# Fitting a nanobody to a peptidase domain

A phenylalanine sits in a loop of the target, a peptidase S24/S26A/S26B/S26C domain-containing protein, and the starting nanobody gathers side chains from its framework and its binding loops (CDR1, CDR2 and CDR3) around that ring.

Target sequence: MDSRILKVKIKGDSMWPTFNDGDVITCEHYDGQSVSVGDLVVFAHPFKSDVTCVKRVKSLTEKGYFVEGDNPDPLASEDSHNFGPVSKDAISAFKKE

Starting nanobody: QVQLVESGGGLVQAGGSLRLSCAVSGRTSGIRLMGWFRQAPGKEREFVATIDVDFDYPLYADSVKGRFTISRDTAKNMVFLQMNSLKIEDTALYYCAVAVLRRRSPLSPPKYDAYWGQGTQVTVSS

In silico complex, binder last:
Amino acid sequence: MDSRILKVKIKGDSMWPTFNDGDVITCEHYDGQSVSVGDLVVFAHPFKSDVTCVKRVKSLTEKGYFVEGDNPDPLASEDSHNFGPVSKDAISAFKKE
Amino acid sequence: QVQLVESGGGLVQAGGSLRLSCAVSGRTSGIRLMGWFRQAPGKEREFVATIDVDFDYPLYADSVKGRFTISRDTAKNMVFLQMNSLKIEDTALYYCAVAVLRRRSPLSPPKYDAYWGQGTQVTVSS
């Protein structure tokens, strides 16, 4: 069933050097699957309309997934340091890594 | 559907304090996050502080940690930013914002609707 697979276009540098601006990655639709540390999650930015975030799960919490961008520059990423762990009901897609 | 009204901005000397307030009204159910952001002239709007409304879990930008405190009055639907030890670089237009998590239909991805206040000016002089 092709509805479980989607392509996500990377914008910006938050996942550098793993992904560059303009890269396309393949993700699975999130439907409550188990997501582990090191996996990628896709979710809408809480405060920027029409911005979709792709971040790496760094830890599991009772409130959701604590996520960060891969870019070591702290100015390159908006992540769980800005808006807290991402709750499961806010995730649209994921990628096992 | 959600209205935000900020107050408490003004002119203050470096080292001083201000307290910003934000009254939140309208359809407030479903708010997941509340926060304060700021924009200095010629710069992009930047994160200052957020709080998770279900768990009272505050987060701060590194530049304001230890000086600023976000808090809520849940009975009055208000959010506050106490700003102490103000610096010239804190000069900016400060915005209150809330994020409401919605799913438009069972088949749609979840999305946030963000609502913003008009901003209140904070000017820190030497």

All structures and binding effects here are computed rather than measured, so they may be mistaken. Each mutant is made from the best design so far, called the parent, and compared with it. Numbering runs sequentially along each chain and follows no antibody scheme. Residues belong to the binder unless marked as the target's.

## 1. L59F+L101W+Y112H

What happens when two leucines become aromatic and a tyrosine becomes histidine? The predicted effect is strongly negative. In the parent, L59 lies against target H81 and F83, L101 against target D89 and A90, and Y112 against target A44, P46 and A90. The mutant cannot be placed reliably, so no single swap can be blamed.

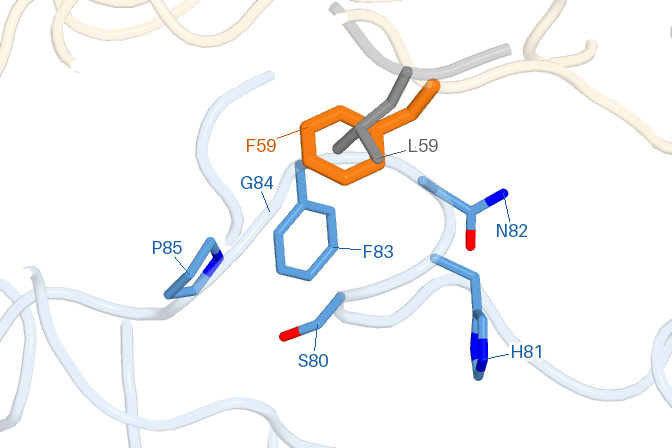
L59F beside target S80 through P85, with the old side chain gray, the new one orange and target residues blue. Here and below, any dashes link polar atoms that lie close in one sampled model; the text goes by what most predictions agree on, which may be fewer bonds.

## 2. L33I+A99S

How does isoleucine in CDR1 combine with serine in CDR3? The pair is predicted to diminish binding. L33 and A99 both rest on target P46 and F47, and L33 also reaches target F83. The mutant docks differently, with I33 grazing target N82 and S99 finding no lasting partner.

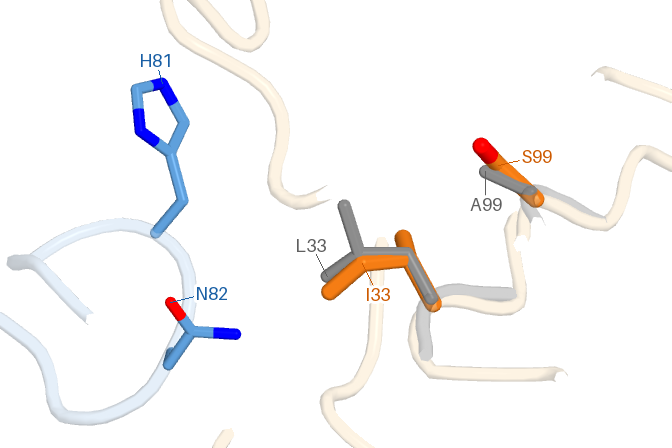
L33I+A99S near target H81 and N82, with the parent laid onto the new pose.

## 3. L33V+F55Y+Y57I

What if position 33 shrinks while two CDR2 aromatics change? The modelled interface deteriorates sharply, leaving no dependable pose. The swaps alter L33's contact with target P46, F47 and F83, F55's with target K63, and Y57's with target P85. Valine and isoleucine may leave gaps where larger side chains sit in the parent.

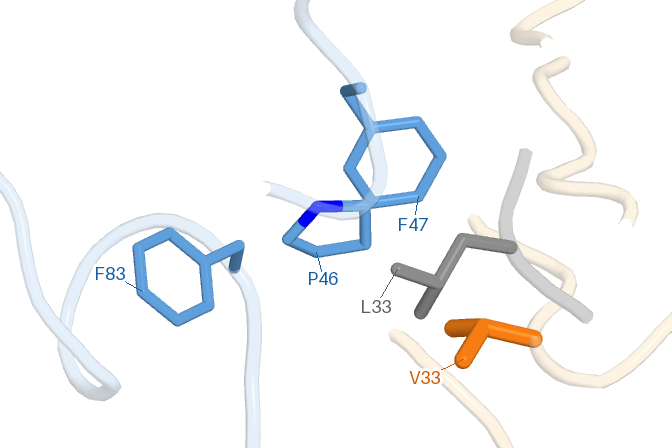
L33V with target P46, F47 and F83.

## 4. L59W+Y112L

Can position 59 gain a ring system while position 112 gives up its ring? Predicted binding falls steeply, and the docking becomes uncertain. Tryptophan might crowd target H81 and F83, or leucine might cover target A44, P46 and A90 less well than a flat tyrosine does.

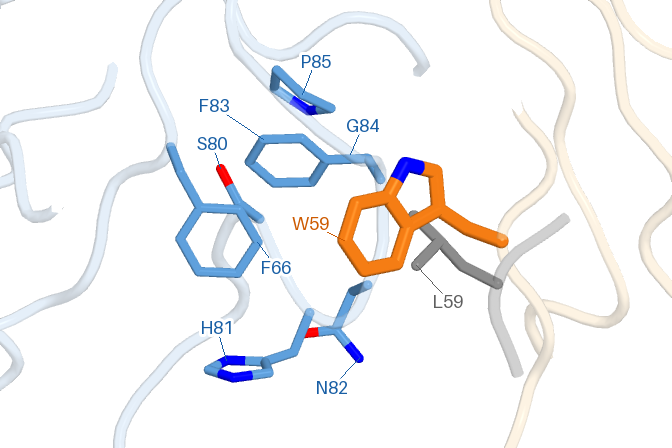
L59W with target F66 and S80 through P85.

## 5. F55M+V98Y+Y112F

What comes of methionine at 55, tyrosine at 98 and phenylalanine at 112? Predicted binding is essentially unchanged, and the parent stays. M55 still meets target K63, and Y98 only brushes target F47, as valine does. F112 keeps the contacts with target A44, P46 and A90, suggesting that the tyrosine's hydroxyl is dispensable in this parent.

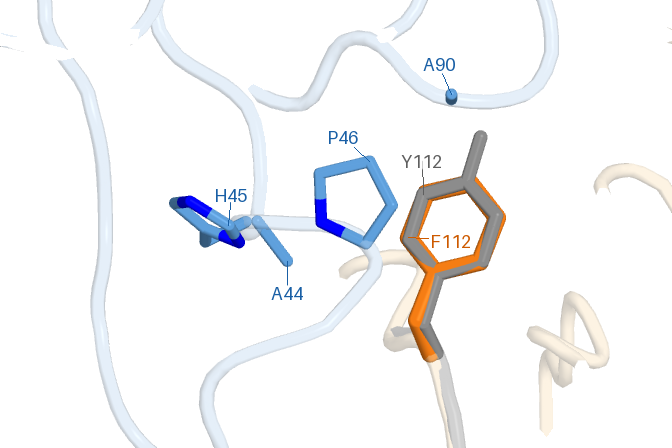
Y112F with target A44, H45, P46 and A90.

## 6. L33I+D113E

How does isoleucine at 33 fare alongside a longer acid in CDR3? This mutant is predicted to boost binding and becomes the parent. I33 retains leucine's contacts with target P46, F47 and F83, while E113 just reaches target P46.

Elsewhere, D54 gains a salt bridge to target K63, K111 meets target A44, and Y112 meets target V86. R32 loses its hydrogen bond to target S87 and its salt bridge to target D89, and P110 leaves target A90. The benefit may come from this broader resettling.

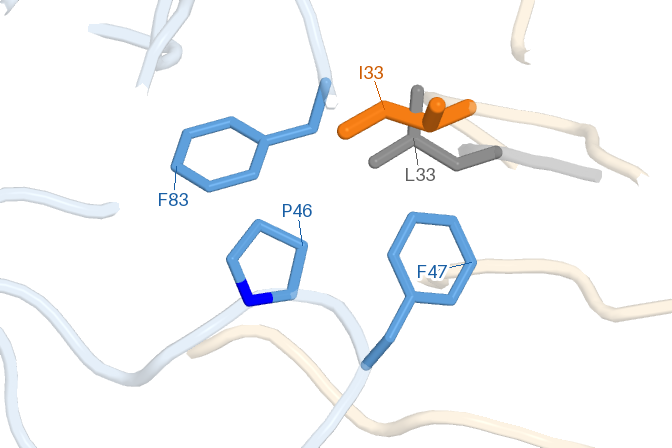
L33I with target P46, F47 and F83.

## 7. F55Y+P110R+Y112M

What follows from a hydroxyl at 55 and flexible side chains at 110 and 112? The predicted effect is heavily negative, with no trustworthy pose. In the parent, F55 touches target P85 and P110 touches target D89. Y112 lies on target P46, V86 and A90 and hydrogen-bonds to the backbone of target S87. Methionine lacks tyrosine's ring and hydroxyl, which may be part of the cost.

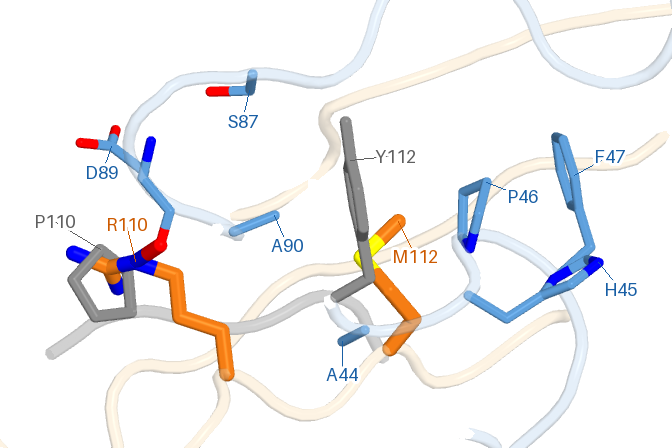
Y112M+P110R with target A44 through F47, S87, D89 and A90.

## 8. T50S+P110N+Y112N

Do small polar side chains suit these positions? They are predicted to diminish binding greatly, and no clear docking emerges. Serine lacks the methyl group of T50, a residue that touches target F47 and hydrogen-bonds to the backbone of target N82. The asparagines replace P110 by target D89 and Y112 by target P46, V86 and A90. Lost nonpolar surface is a plausible cause.

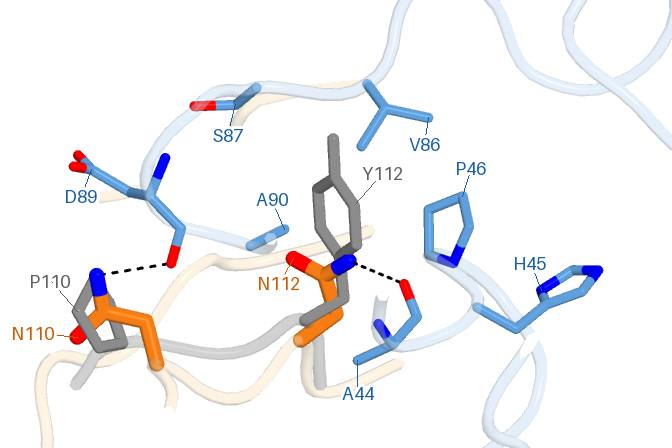
Y112N+P110N with target A44 through P46, V86, S87, D89 and A90.

## 9. D54L+A114R

Suppose CDR2 loses a negative charge and CDR3 gains a positive one: what then? The modelled interface deteriorates severely. Leucine cannot reproduce D54's salt bridge to target K63, and arginine puts a long, charged chain where A114 nestles against target F47. Either could hurt, but the mutant's pose is too uncertain to tell.

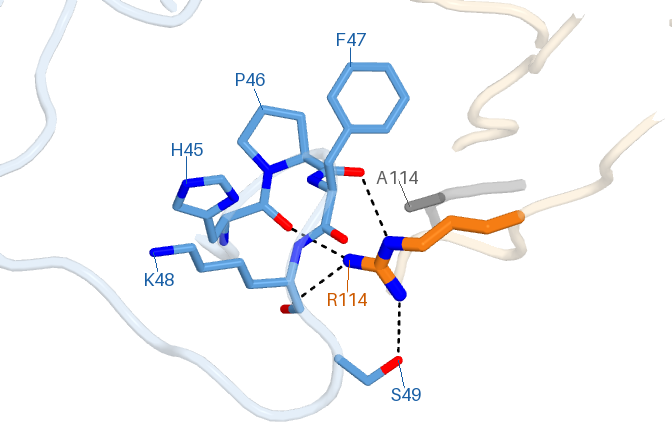
A114R with target H45 through S49.

## 10. R32S+D52L

What does removing a charge from both CDR1 and CDR2 do? The predicted effect is positive, and both swaps carry forward. Neither R32 nor S32 holds a steady contact here. D52 only skims target P85, whereas L52 lies against target K63, as Y57 now does too.

Lysine's hydrocarbon stem can accept nonpolar neighbours. That packing may outweigh the loss of D54's salt bridge and of the contacts from I33 to target F83 and L59 to target H81, though neither swap is tested alone.

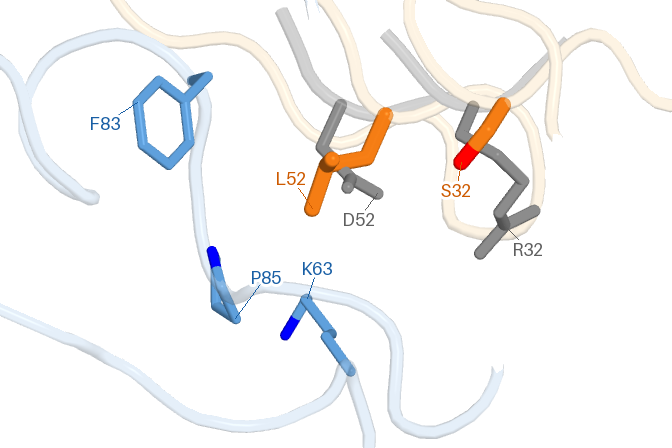
D52L+R32S with target K63, F83 and P85.

## 11. Y57S+P110Q

How do serine at 57 and glutamine at 110 compare with the rings they replace? They are predicted to diminish binding markedly. Q110 still contacts target D89, but S57 loses tyrosine's hold on target K63. The missing aromatic contact may matter, as may the stiffness that proline gives CDR3.

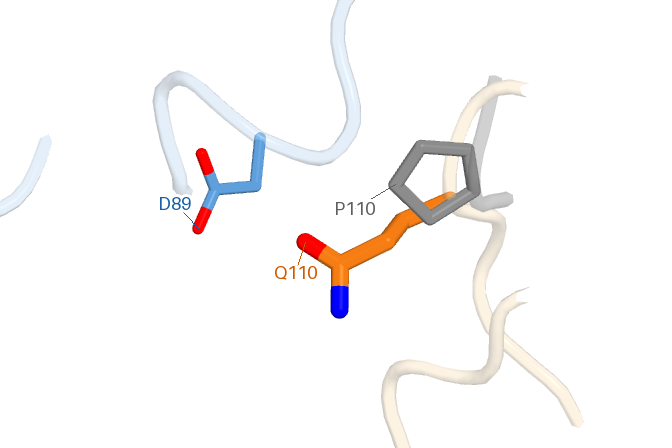
P110Q with target D89.

## 12. L59G+P110V

What if position 59 has no side chain and 110 becomes valine? The modelled interface deteriorates badly. L59's light touch along target S80 through G84 disappears, and V110 hardly reaches target D89.

The binder shifts, bringing its own F47 onto target H81 and F83 and moving L52 from target K63 to target P85. T50 loses its hydrogen bond to target N82, and K111 leaves target A44. Even a lightly engaged residue may help set the pose.

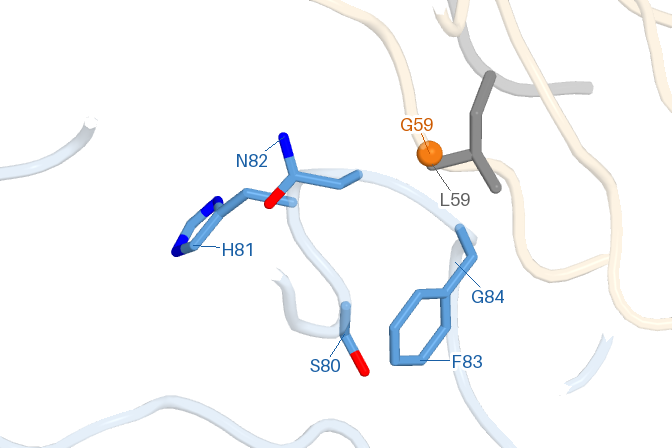
L59G with target S80 through G84.

## 13. I33Y+L59R

What do larger side chains that can donate hydrogen bonds bring? The predicted effect is strongly negative. Y33 keeps target P46 and F47, adds target F83 and bonds to the backbone of target P85. R59 lies on target H81 and N82 and bonds to the former's backbone. L52 and Y57 leave target K63 as D54 regains its salt bridge.

These contacts do not readily explain the drop. One possibility is that stripping water from the polar groups costs more than the new bonds repay.

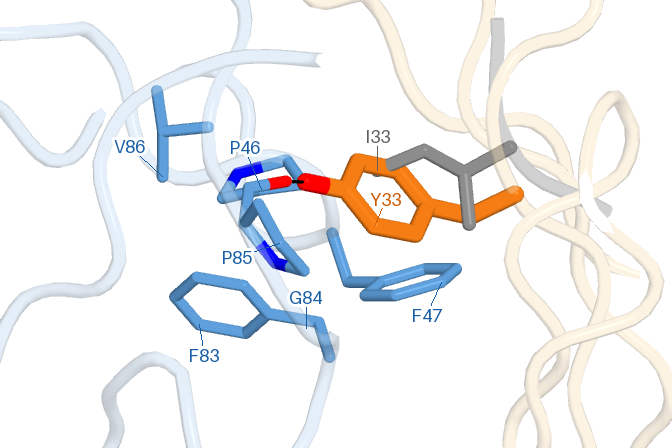
I33Y with target P46, F47 and F83 through V86.

## 14. T50P+L101E

How does the binder respond to proline at 50 and glutamate at 101? Predicted binding diminishes drastically. P50 gives up threonine's contact with target F47 and cannot donate its hydrogen bond to target N82. E101 leaves target A90 and merely grazes target S87. Packing on target K63 and A44 is lost too, and new contacts from I33 and the binder's F47 apparently fail to compensate.

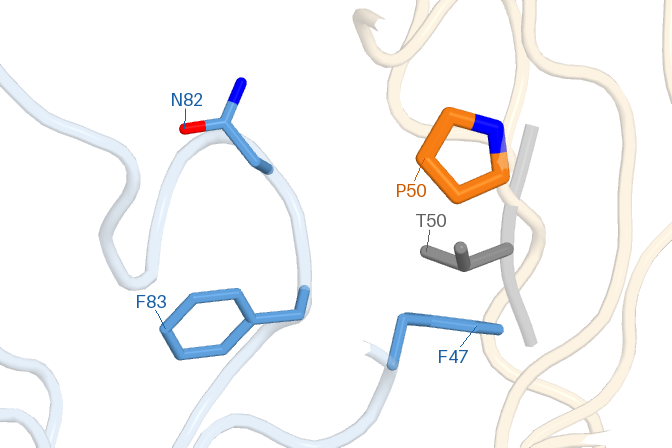
T50P with target F47, N82 and F83.

## 15. M34V+V53A+A99S

What happens when serine at 99 comes with smaller residues at 34 and 53? The modelled interface improves, making this mutant the parent. S99 keeps alanine's fit against target P46 and F47 and adds a hydrogen bond to the backbone of target P46. V34 lightly touches target F47, while position 53 still has no steady partner. D54 recovers its salt bridge to target K63, and Y57 meets target P85.

The new hydrogen bond is an appealing explanation, but A99S also appears in mutant 2, so any benefit probably depends on its surroundings.

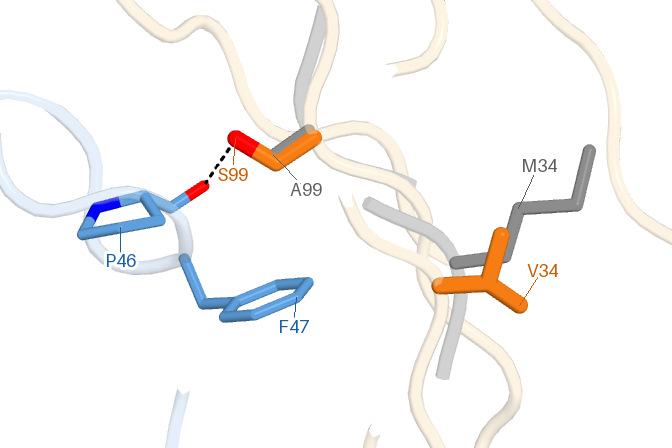
A99S+M34V with target P46 and F47.

## 16. L59F+P110V

Does this parent suit phenylalanine at 59 and valine at 110? The predicted effect is negative. F59 trades leucine's partners, target H81, N82 and F83, for target F66, G84 and P85, while position 110 stays marginal. The binder's F47 gains target F83, but T50 loses both target F47 and its hydrogen bond, and D54's salt bridge breaks. The bulkier ring may be displacing CDR2.

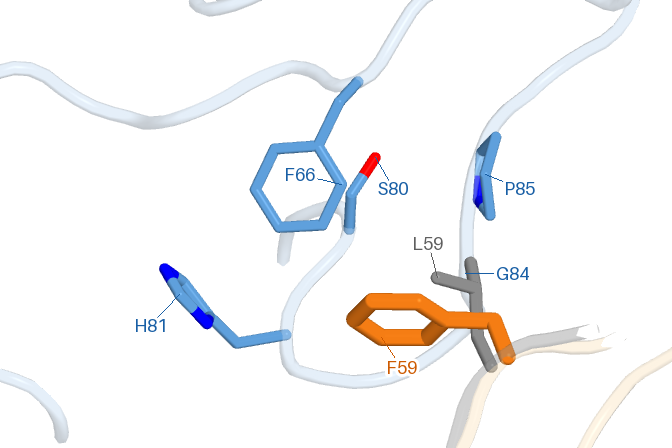
L59F near target F66, S80, H81, G84 and P85, with the parent laid onto the new pose.

## 17. D54W+S99G+K111L

What if these polar side chains give way to tryptophan, glycine and leucine? The swaps are predicted to diminish binding severely, and the mutant has no reliable placement. They remove the acid that pairs with target K63, the serine that bonds to target P46 and the lysine that leans on target A44. Their separate costs are unknown.

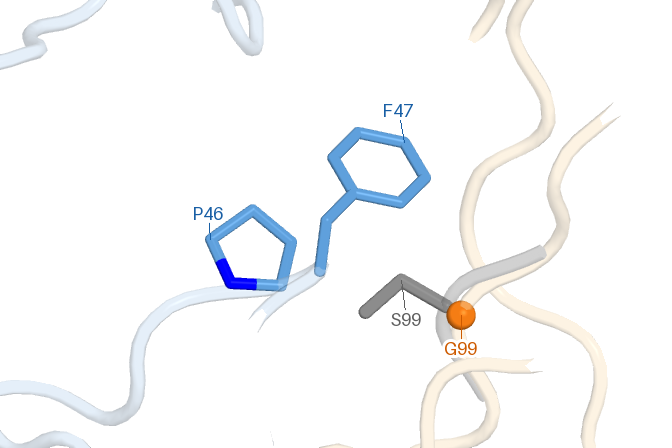
S99G with target P46 and F47.

## 18. L52D+E113D

What does restoring two of the starting aspartates do? The modelled interface deteriorates greatly. The pose shifts, D52 forms a salt bridge with target K63, and the faint contact at 113 moves from target P46 to target S49. With D54 already beside that lysine in the parent, another acid may serve less well than leucine, though the swap at 113 could also contribute.

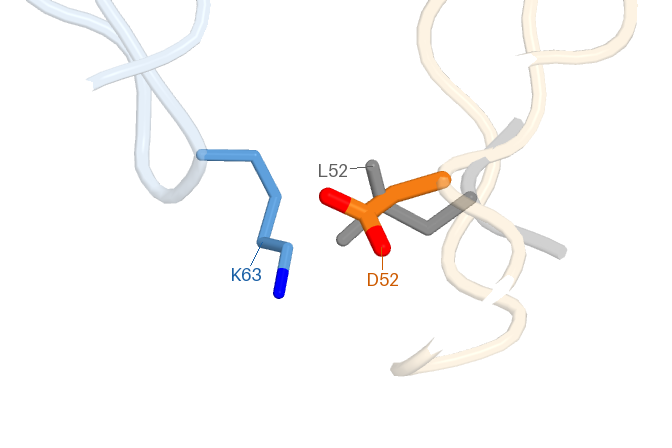
L52D near target K63, with the parent laid onto the new pose.

## 19. G35V+D56E

How do a side chain at 35 and a longer acid at 56 fare? Their predicted effect is sharply negative. Position 56 has no steady contact in either form. V35 presses on target F47, which glycine scarcely touches, and P110 settles on target D89. However, T50 loses target F47, Y57 loses target P85 and L59 loses target F83. Valine may take up room that the target's ring needs.

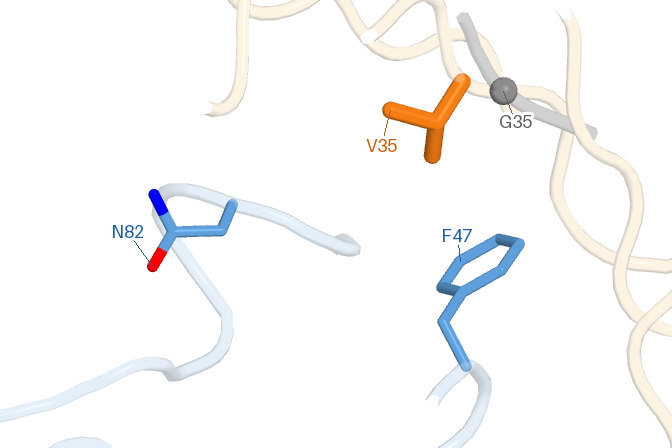
G35V with target F47 and N82.

## What this target wants from a binder

The best design is mutant 15, which carries R32S+L33I+M34V+D52L+V53A+A99S+D113E. It is predicted to bind far better than the starting nanobody, and its interface is modelled with confidence.

Final sequence: QVQLVESGGGLVQAGGSLRLSCAVSGRTSGISIVGWFRQAPGKEREFVATILADFDYPLYADSVKGRFTISRDTAKNMVFLQMNSLKIEDTALYYCAVSVLRRRSPLSPPKYEAYWGQGTQVTVSS

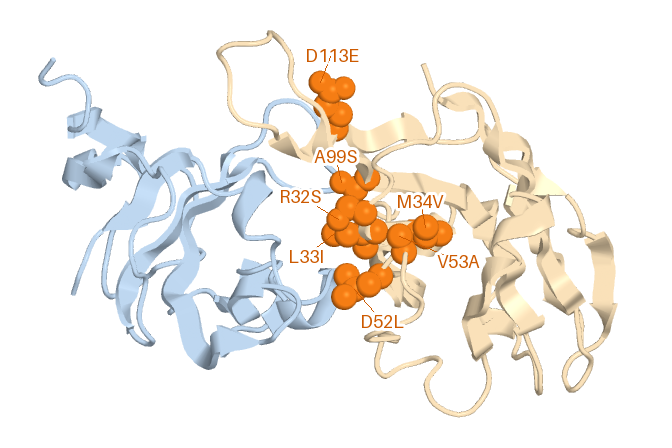
The whole final complex, with the target pale blue, the binder pale orange and side chains that differ from the start as orange spheres.

The predictions favor a roomy, mostly nonpolar pocket for target F47, lined by I33, F37, T50, A97, S99, A114 and W116. They lean toward small residues at 35 and 114 and a medium-sized aliphatic one at 33. Small hydroxyl-bearing residues fit at 50 and, in this setting, at 99, where they bond to the backbones of target N82 and P46 respectively.

Around that pocket, the favored arrangement gives target K63 both a nonpolar neighbour, L52, and an acidic one, D54. Y57 covers target P85, L59 fits target H81 through F83, and L101 rests on target D89 and A90. Position 112 appears to need a six-membered aromatic ring against target P46 and A90.

The predictions disfavor crowding the pocket, resizing L59, replacing P110, and trading established packing for extra polar bonds. Because every mutant combines swaps, each of these preferences remains an inference.